# Reading side-chain swaps in a minibinder against a RES domain protein

The target is a RES domain-containing protein from Bacteroidota, possibly one domain of a longer chain. Its binding site combines an N-terminal strand, the loops that follow it and nearby helices.

Target sequence: MEVFRIVHNKWSNQLTASGLPARWNSAGIFMIYTASSISLACLENIVHMGSLDLVKPFVTMVISIPDDIKIKELTVKSLPDGWSQTGEIAYLKCRSFGDKWAENAETAILKVPSAIVPFESNYLINPSHPDFYKISIVNEEQFSFDQRI

Starting minibinder, 66 residues: QEKREVDFDDPESIYEAFEALKNGEPVASEIDVRALAELLRAQGVDMDDRDEAIERLEDMRDRQRQ

Backbone model:
């Protein structure tokens, strides 16, 4: 299957995580965030950007997950109420699942609902999992945000 | 007592939180801020060099964005 990540051109040839805290990970827990579609990846970038960020050079990474890679899935029904909200309480709810999954190396991939479009999914990649080497960037395409954004 | 809020999308806000903790000031999300400081130190960043720390945090933000 293919998943998508829109990143600054500087990082387009690397599947790496920064260690910054996010919805599903505490600071220092490494996860690579991808989206089930290019449009979802675009929307998720927009919610974190100011107007000056939109003029930077971006690349869409097309990432292949082989069919034999085990994927753990979290569904909306399995998550506590309020998980998709912004703020520290919502992030703590999500991180209770994400940090445990990453630290225990349960699977290479965790499929989670998108906080922005909950019927769609993000695929979180653990770069420390033994199967990580099987996951690869298979295409890169220049990406530009529409000027009307 | 009011805690300093931290915007993890803003490298300057993060660095101000590092300085606040160094000075004994209360910081929201203190566990994350301390973990980030340790991560930067482990990467060889001079935490007393504001420009070096900000540059590394900007690289991390640009890498993280999604």
């Amino acid at each position: 299957m293919e998943v998508f990540r829109i990143v600054h051109n500087k990082w387009s040839n690397q599947l790496t995580a920064s260690g910054l805290p996010a919805r599903w990970n505490s600071a220092g827990i490494f996860m690579i965030y991808t989206a089930s579609s290019i449009s979802l990846a675009c929307l998720e970038n927009i919610v974190h950007m100011g107007s000056l960020d939109l003029v930077k050079p971006f690349v869409t990474m097309v990432i292949s997950i082989p069919d034999d890679i085990k994927i753990k899935e979290l569904t909306v029904k399995s998550l506590p109420d309020g998980w998709s909200q912004t703020g520290e309480i919502a992030y703590l709810k999500c991180r209770s699942f994400g940090d445990k999954w990453a630290e225990n190396a349960e699977t290479a991939i965790l499929k989670v609902p998108s906080a922005i479009v909950p019927f769609e999914s993000n695929y979180l990649i653990n770069p420390s999992h033994p199967d990580f080497y099987k996951i690869s960037i298979v295409n890169e395409e220049q990406f530009s945000f529409d000027q009307r954004i | 007592q009011e805690k300093r809020e931290v915007d993890f999308d803003d490298p300057e806000s993060i660095y101000e939180a590092f300085e606040a903790l160094k000075n004994g000031e209360p910081v929201a999300s203190e566990i994350d801020v301390r973990a980030l400081a340790e991560l930067l130190r482990a990467q060889g960043v001079d935490m007393d060099d504001r420009d070096e720390a900000i540059e590394r945090l900007e690289d991390m933000r640009d890498r993280q964005r999604q």

All structures and binding effects here are computational predictions, with no experimental measurements behind them. Each mutant is made from, and compared with, the template: the best design so far.

## 1. L36T and R65E

Does the L36T, R65E mutant enhance binding to the target?

No, it reduces predicted binding, and the template stays. Leu36, in binder helix 2, packs against target Leu20, which the shorter threonine only grazes. Position 65, in the binder's tail, makes little contact as either residue. Lost hydrophobic packing is a plausible cause, though the swaps are not separated.

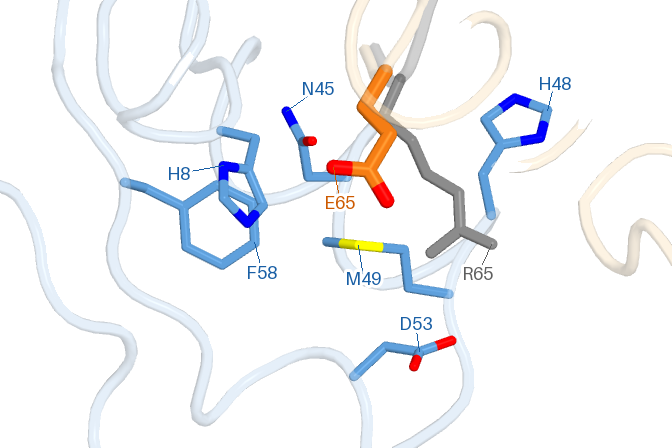
R65E near target Asn45, His48 and Met49, with the old side chain gray, the new one orange and target residues blue. The close-ups each come from a single predicted structure, whose polar contacts are dashed; the text counts only contacts that most of the models share.

## 2. D59F

What is the call on D59F: keep, cut or indifferent?

Cut; predicted binding worsens greatly. Asp59, in binder helix 3, forms a salt bridge with target Lys10. Phenylalanine rests against target Trp11 instead, and aromatic packing apparently cannot replace the charge pair.

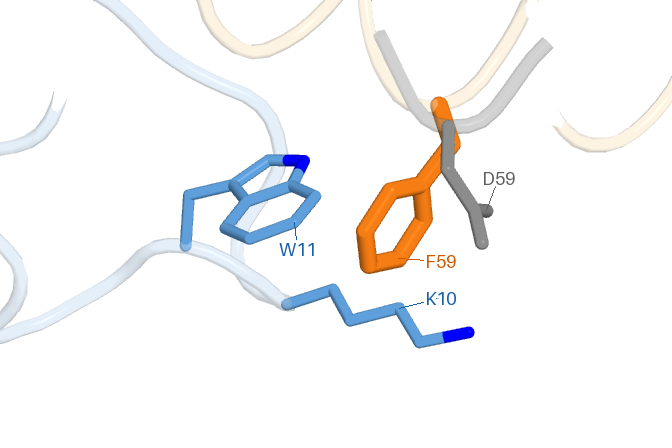
D59F beside target Lys10 and Trp11.

## 3. D32S and L39S

Do D32S and L39S favour binding or disfavour it?

They strongly disfavour it in the prediction and are dropped. In binder helix 2, Asp32 touches target Pro21 and Ala27, hydrogen-bonds to the Ala27 backbone and pairs with Arg95. Binder Leu39 covers target Gly19 and Phe30. Serines may be too small for these roles, but the mutant cannot be placed reliably, so its contacts are unknown.

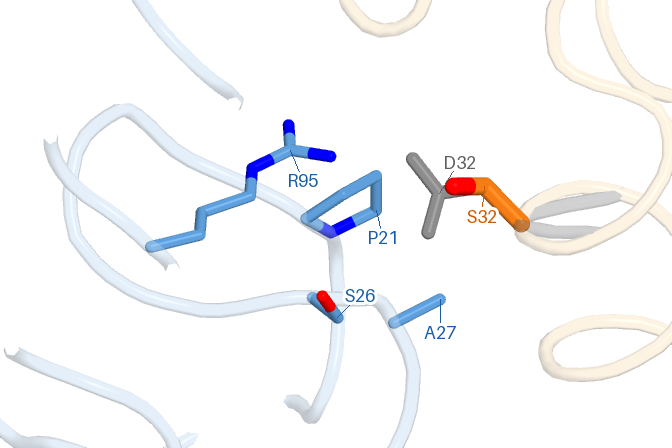
D32S, laid onto the template's pose, near target Pro21, Ala27 and Arg95.

## 4. L36K and R63K

Does the L36K, R63K mutant enhance binding?

No, computed binding falls sharply, and the template stays. Binder Arg63, in helix 3, lies against target Trp11 and the Thr16 to Ser18 loop, hydrogen-bonding to the Ala17 backbone. Lysine offers fewer hydrogen-bonding options there, while L36K puts charge where the binder meets hydrophobic target Leu20. Either could hurt, and no dependable pose emerges to distinguish them.

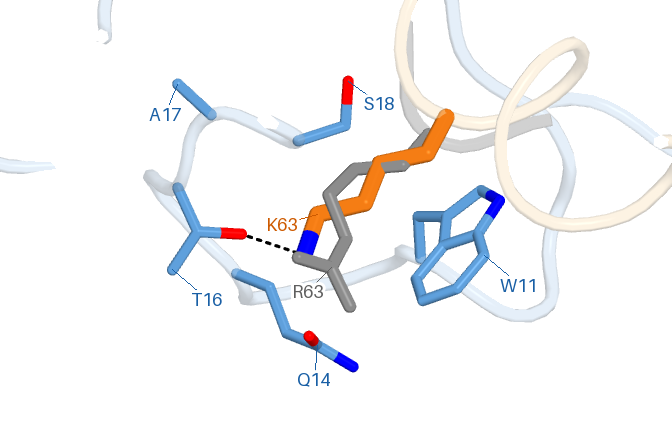
R63K beside target Trp11, Thr16, Ala17 and Ser18.

## 5. Q64S and Q66N

Keep, cut or indifferent for Q64S with Q66N?

Indifferent; predicted binding is about level, so neither is adopted. In binder helix 3, Ser64 retains glutamine's hydrogen bond to target Ser18 but loses contact with Leu20. At the binder's tip, Asn66 replaces a loosely engaged glutamine and bonds to the backbones of target Ile6 and Tyr33. The gains and losses may cancel.

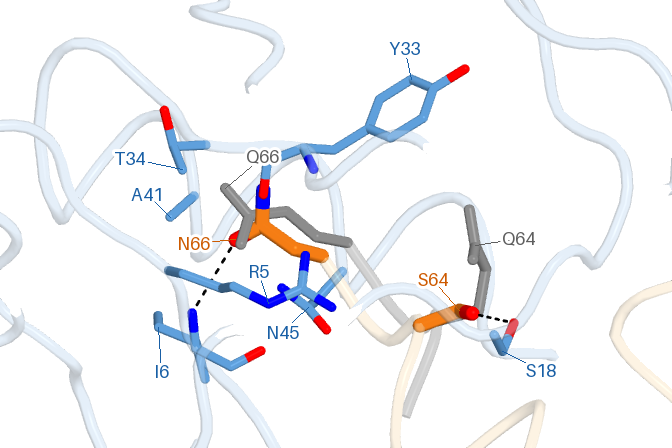
Q64S and Q66N with target Arg5, Ile6, Ser18 and Tyr33.

## 6. E2P and Q66V

Do E2P and Q66V favour binding or disfavour it?

They favour predicted binding, and this mutant becomes the template. Binder Val66 nestles among target Tyr33, Thr34, Ala35, Ala41 and Glu44, while its backbone hydrogen-bonds to Ile6 and Asn45. A compact nonpolar side chain seems to seat the tail better than glutamine. Binder position 2 has no lasting target contact before or after, although proline could contribute indirectly.

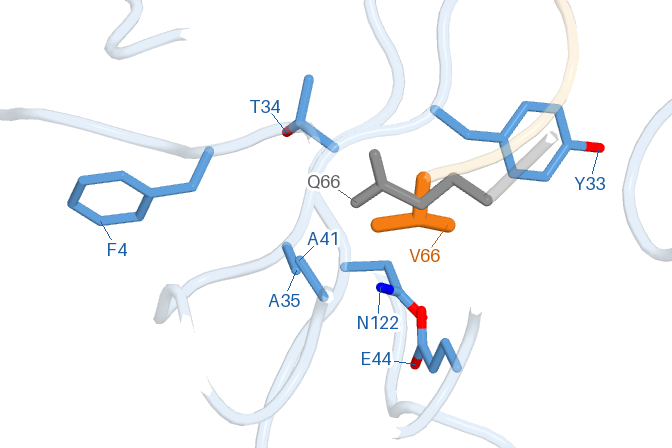
Q66V among target Tyr33, Thr34, Ala35, Ala41 and Glu44.

## 7. S29T

Does S29T enhance binding?

No, modelled binding is essentially unaltered, and serine stays. Threonine adds a methyl group to this binder loop and packs against target Glu88, which serine only brushes. Meanwhile, binder Arg65 loses its hydrogen bond to the target His48 backbone, perhaps offsetting the gain.

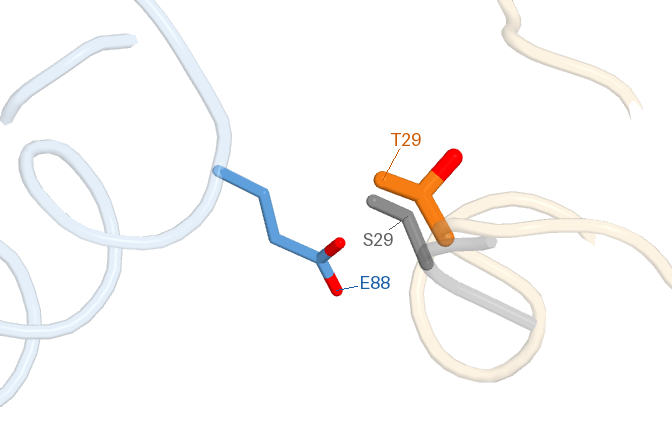
S29T beside target Glu88.

## 8. A35V and R65G

What is the call on A35V with R65G: keep, cut or indifferent?

Keep; predicted binding improves, and both swaps join the template. Binder position 35, in helix 2, still touches target Ala27, and its neighbour Leu36 now reaches target Pro21 and Ala27. Binder Gly65 gives up arginine's bonds to target His48 and Asp53 but retains the backbone hydrogen bond to Arg5. Valine may tighten the helix's fit, or flexible glycine may ease the tail into place; neither can be credited alone.

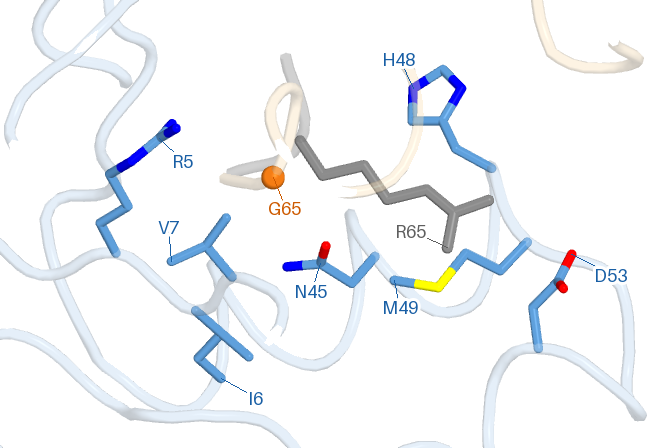
R65G near target Arg5, His48 and Asp53.

## 9. D59E

Does D59E favour binding or disfavour it?

Neither, the prediction suggests, so aspartate stays. Binder Glu59 preserves the salt bridge to target Lys10 and the backbone hydrogen bond to Trp11. Together with D59F, this suggests that negative charge matters more here than exact length.

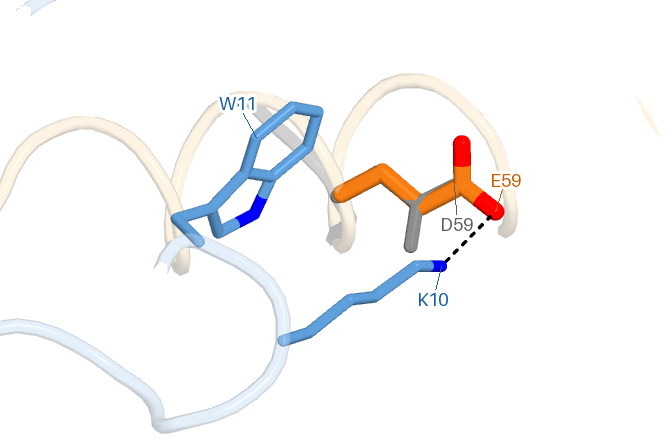
D59E beside target Lys10 and Trp11.

## 10. A28V and V66E

Does the A28V, V66E mutant enhance binding?

No, it greatly reduces predicted binding and is discarded. Val28, in a binder loop, gains packing against target Glu88. Binder Glu66, however, loses valine's backbone bonds to target Ile6 and Asn45 and only skims the pocket. Repulsion from target Glu44 is a reasonable explanation, though A28V is not ruled out.

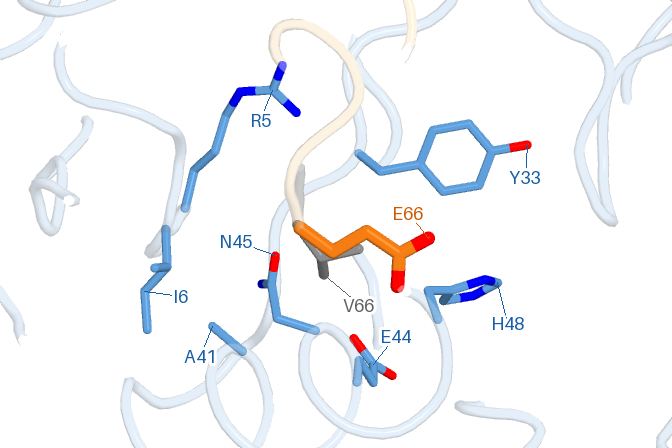
V66E near target Ile6, Tyr33, Glu44 and Asn45.

## 11. L36M and R63Y

Keep, cut or indifferent for L36M with R63Y?

Cut; computed binding is much worse. Yet binder Met36 still meets target Leu20, Pro21 and Ala27, and binder Tyr63 keeps arginine's contacts with target Arg5, Trp11 and Ser18. With only mixed packing shifts elsewhere, the contacts do not explain the drop.

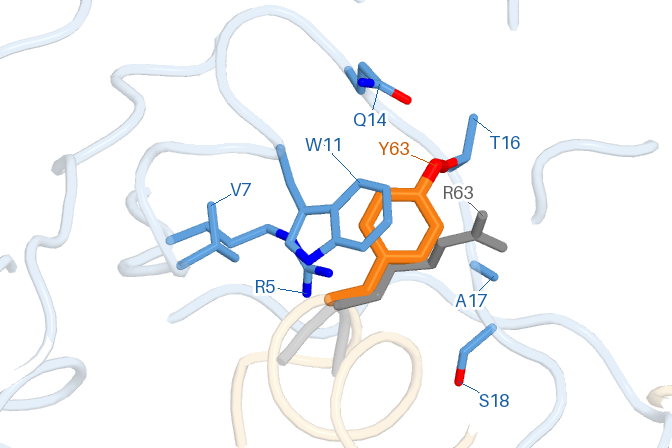
R63Y beside target Arg5, Trp11 and Ser18.

## 12. R63Q

Does R63Q favour binding or disfavour it?

It favours predicted binding and enters the template. Binder Gln63 keeps the contacts with target Arg5, Trp11 and Ser18, adds packing against Ala17, and hydrogen-bonds to Thr16 and the Ala17 backbone. Its shorter, neutral side chain can both donate and accept hydrogen bonds, which probably suits this loop. As the only swap, it earns the credit.

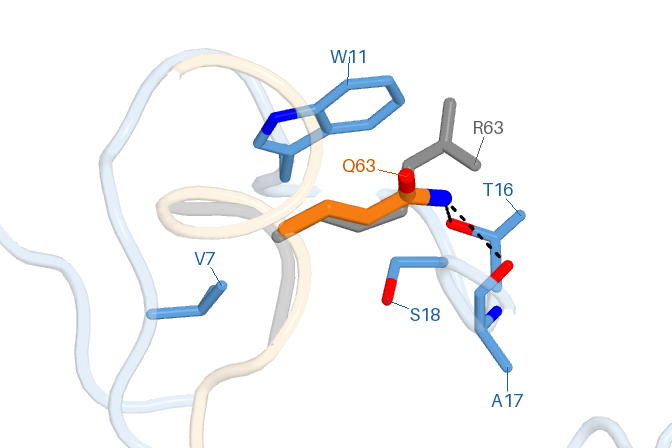
R63Q among target Trp11, Thr16, Ala17 and Ser18.

## 13. D32V and Q64Y

Does the D32V, Q64Y mutant enhance binding?

No, predicted binding drops steeply, and the template stays. Valine cannot reproduce binder Asp32's polar bonds to target Ala27 and Arg95. Tyrosine may be too bulky where binder Gln64 meets target Ser18 and Leu20. Both explanations are tentative because the mutant's placement is uncertain.

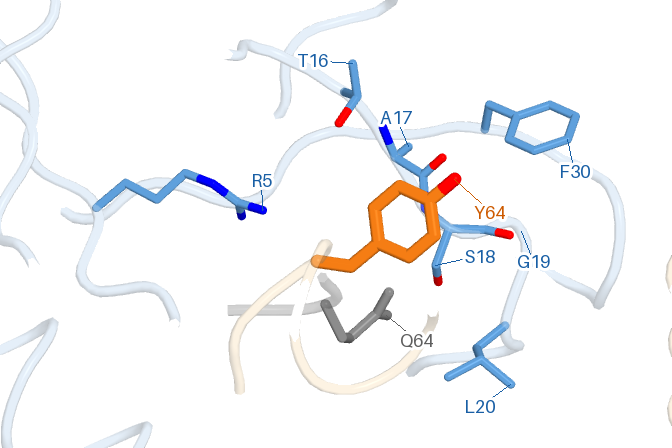
Q64Y, laid onto the template's pose, near target Arg5, Ser18 and Leu20.

## 14. D32Q

What is the call on D32Q: keep, cut or indifferent?

Indifferent; modelled binding is flat, and aspartate remains. Binder Gln32 loses the salt bridge to target Arg95 and trades packing against Pro21 for Ser26, but still bonds to the Ala27 backbone. That hydrogen bond may therefore matter more than the charge.

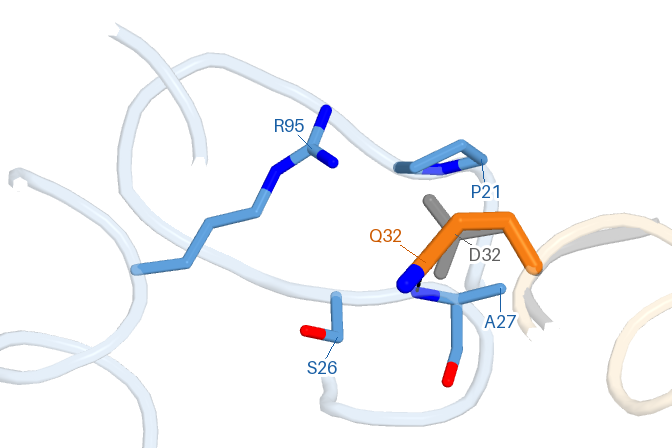
D32Q with target Pro21, Ser26, Ala27 and Arg95.

## 15. D62Y

Does D62Y favour binding or disfavour it?

Neither, it seems from the prediction, so the template stays. In binder helix 3, Asp62 touches target His8 and forms a salt bridge with Lys56. Tyrosine packs against both, apparently compensating for the lost charge pair.

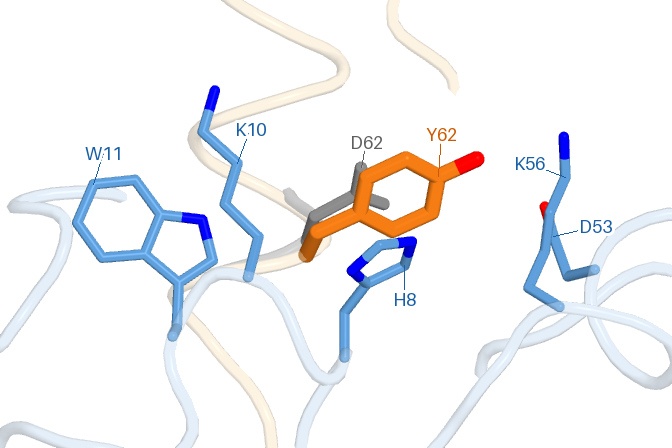
D62Y near target His8 and Lys56.

## 16. A28R and V66Y

Does the A28R, V66Y mutant enhance binding?

No, expected binding hardly changes, and neither swap is kept. Binder Arg28 gains a salt bridge with target Glu88. Binder Tyr66 retains the backbone bonds to target Ile6 and Asn45 while lying against Tyr33, Glu44 and His48, but binder Gly65 loses its bond to target Arg5. A large uncharged residue seems tolerable at the tip, at least in this pairing.

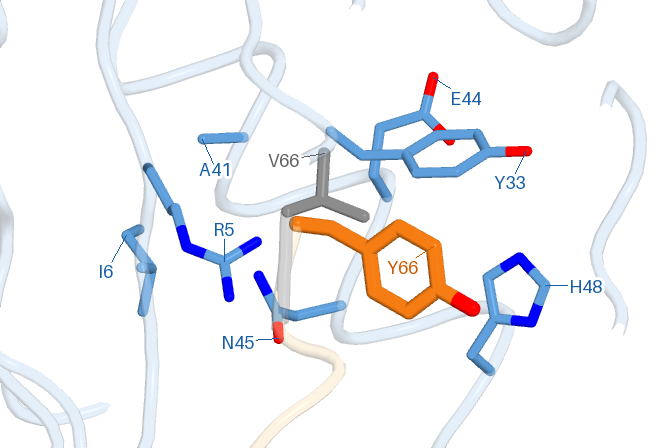
V66Y among target Ile6, Tyr33, Glu44, Asn45 and His48.

## 17. F8L and D32P

Do F8L and D32P favour binding or disfavour it?

They disfavour predicted binding and are dropped. Leu8, in a binder loop, touches target Pro21 as phenylalanine does. Binder Pro32 loses aspartate's bonds to target Ala27 and Arg95, and the tail loses its backbone bonds to target Arg5, Ile6 and Asn45. Proline may disturb helix 2 and shift the binder, though F8L could share the blame.

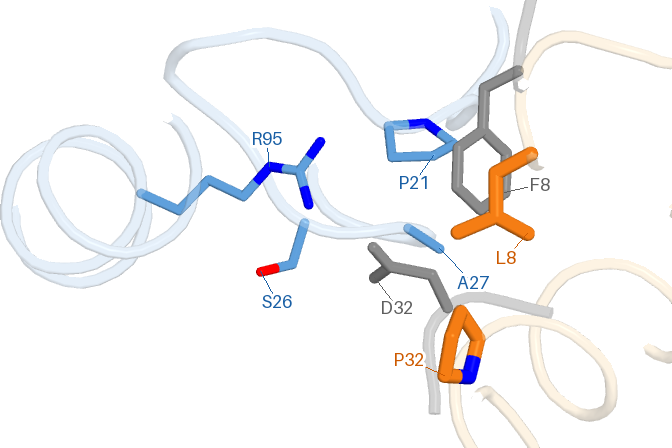
F8L and D32P near target Pro21, Ala27 and Arg95.

## What this target wants from a binder

The best design carries E2P, A35V, R63Q, R65G and Q66V. It has a confidently modelled interface and is predicted to bind far better than the start.

Final sequence: QPKREVDFDDPESIYEAFEALKNGEPVASEIDVRVLAELLRAQGVDMDDRDEAIERLEDMRDQQGV

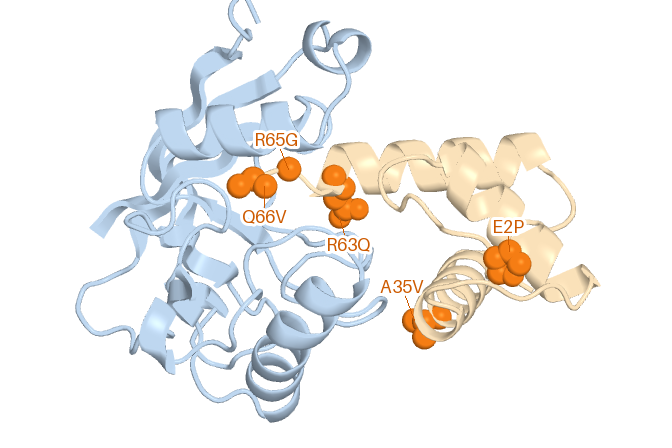
The whole final complex, with the target pale blue, the binder pale orange and side chains that differ from the start as orange spheres.

On binder helix 2, the predictions favour aspartate or glutamine at 32, bonding to the target Ala27 backbone. Nonpolar side chains at binder positions 35, 36 and 39 cover target Gly19 to Pro21 and Ala27.

On helix 3, they favour an acid at 59 for target Lys10 and glutamine at 63 for target Thr16 and Ala17, the only gain traced to a single swap. Binder Met60 and Gln64 lie against target Ser18 and Leu20, while position 62 accepts aspartate or tyrosine. The favoured tail has glycine at 65 and an uncharged packing residue such as valine at 66, with its backbone bonded to target Arg5, Ile6 and Asn45.

The clearest thing to avoid is phenylalanine in place of the acid at binder position 59. With less certainty, since the swaps come in pairs, the predictions also argue against serine, valine or proline at 32, polar residues at 36 and 39, lysine or tyrosine at 63, tyrosine at 64 and negative charge at 66.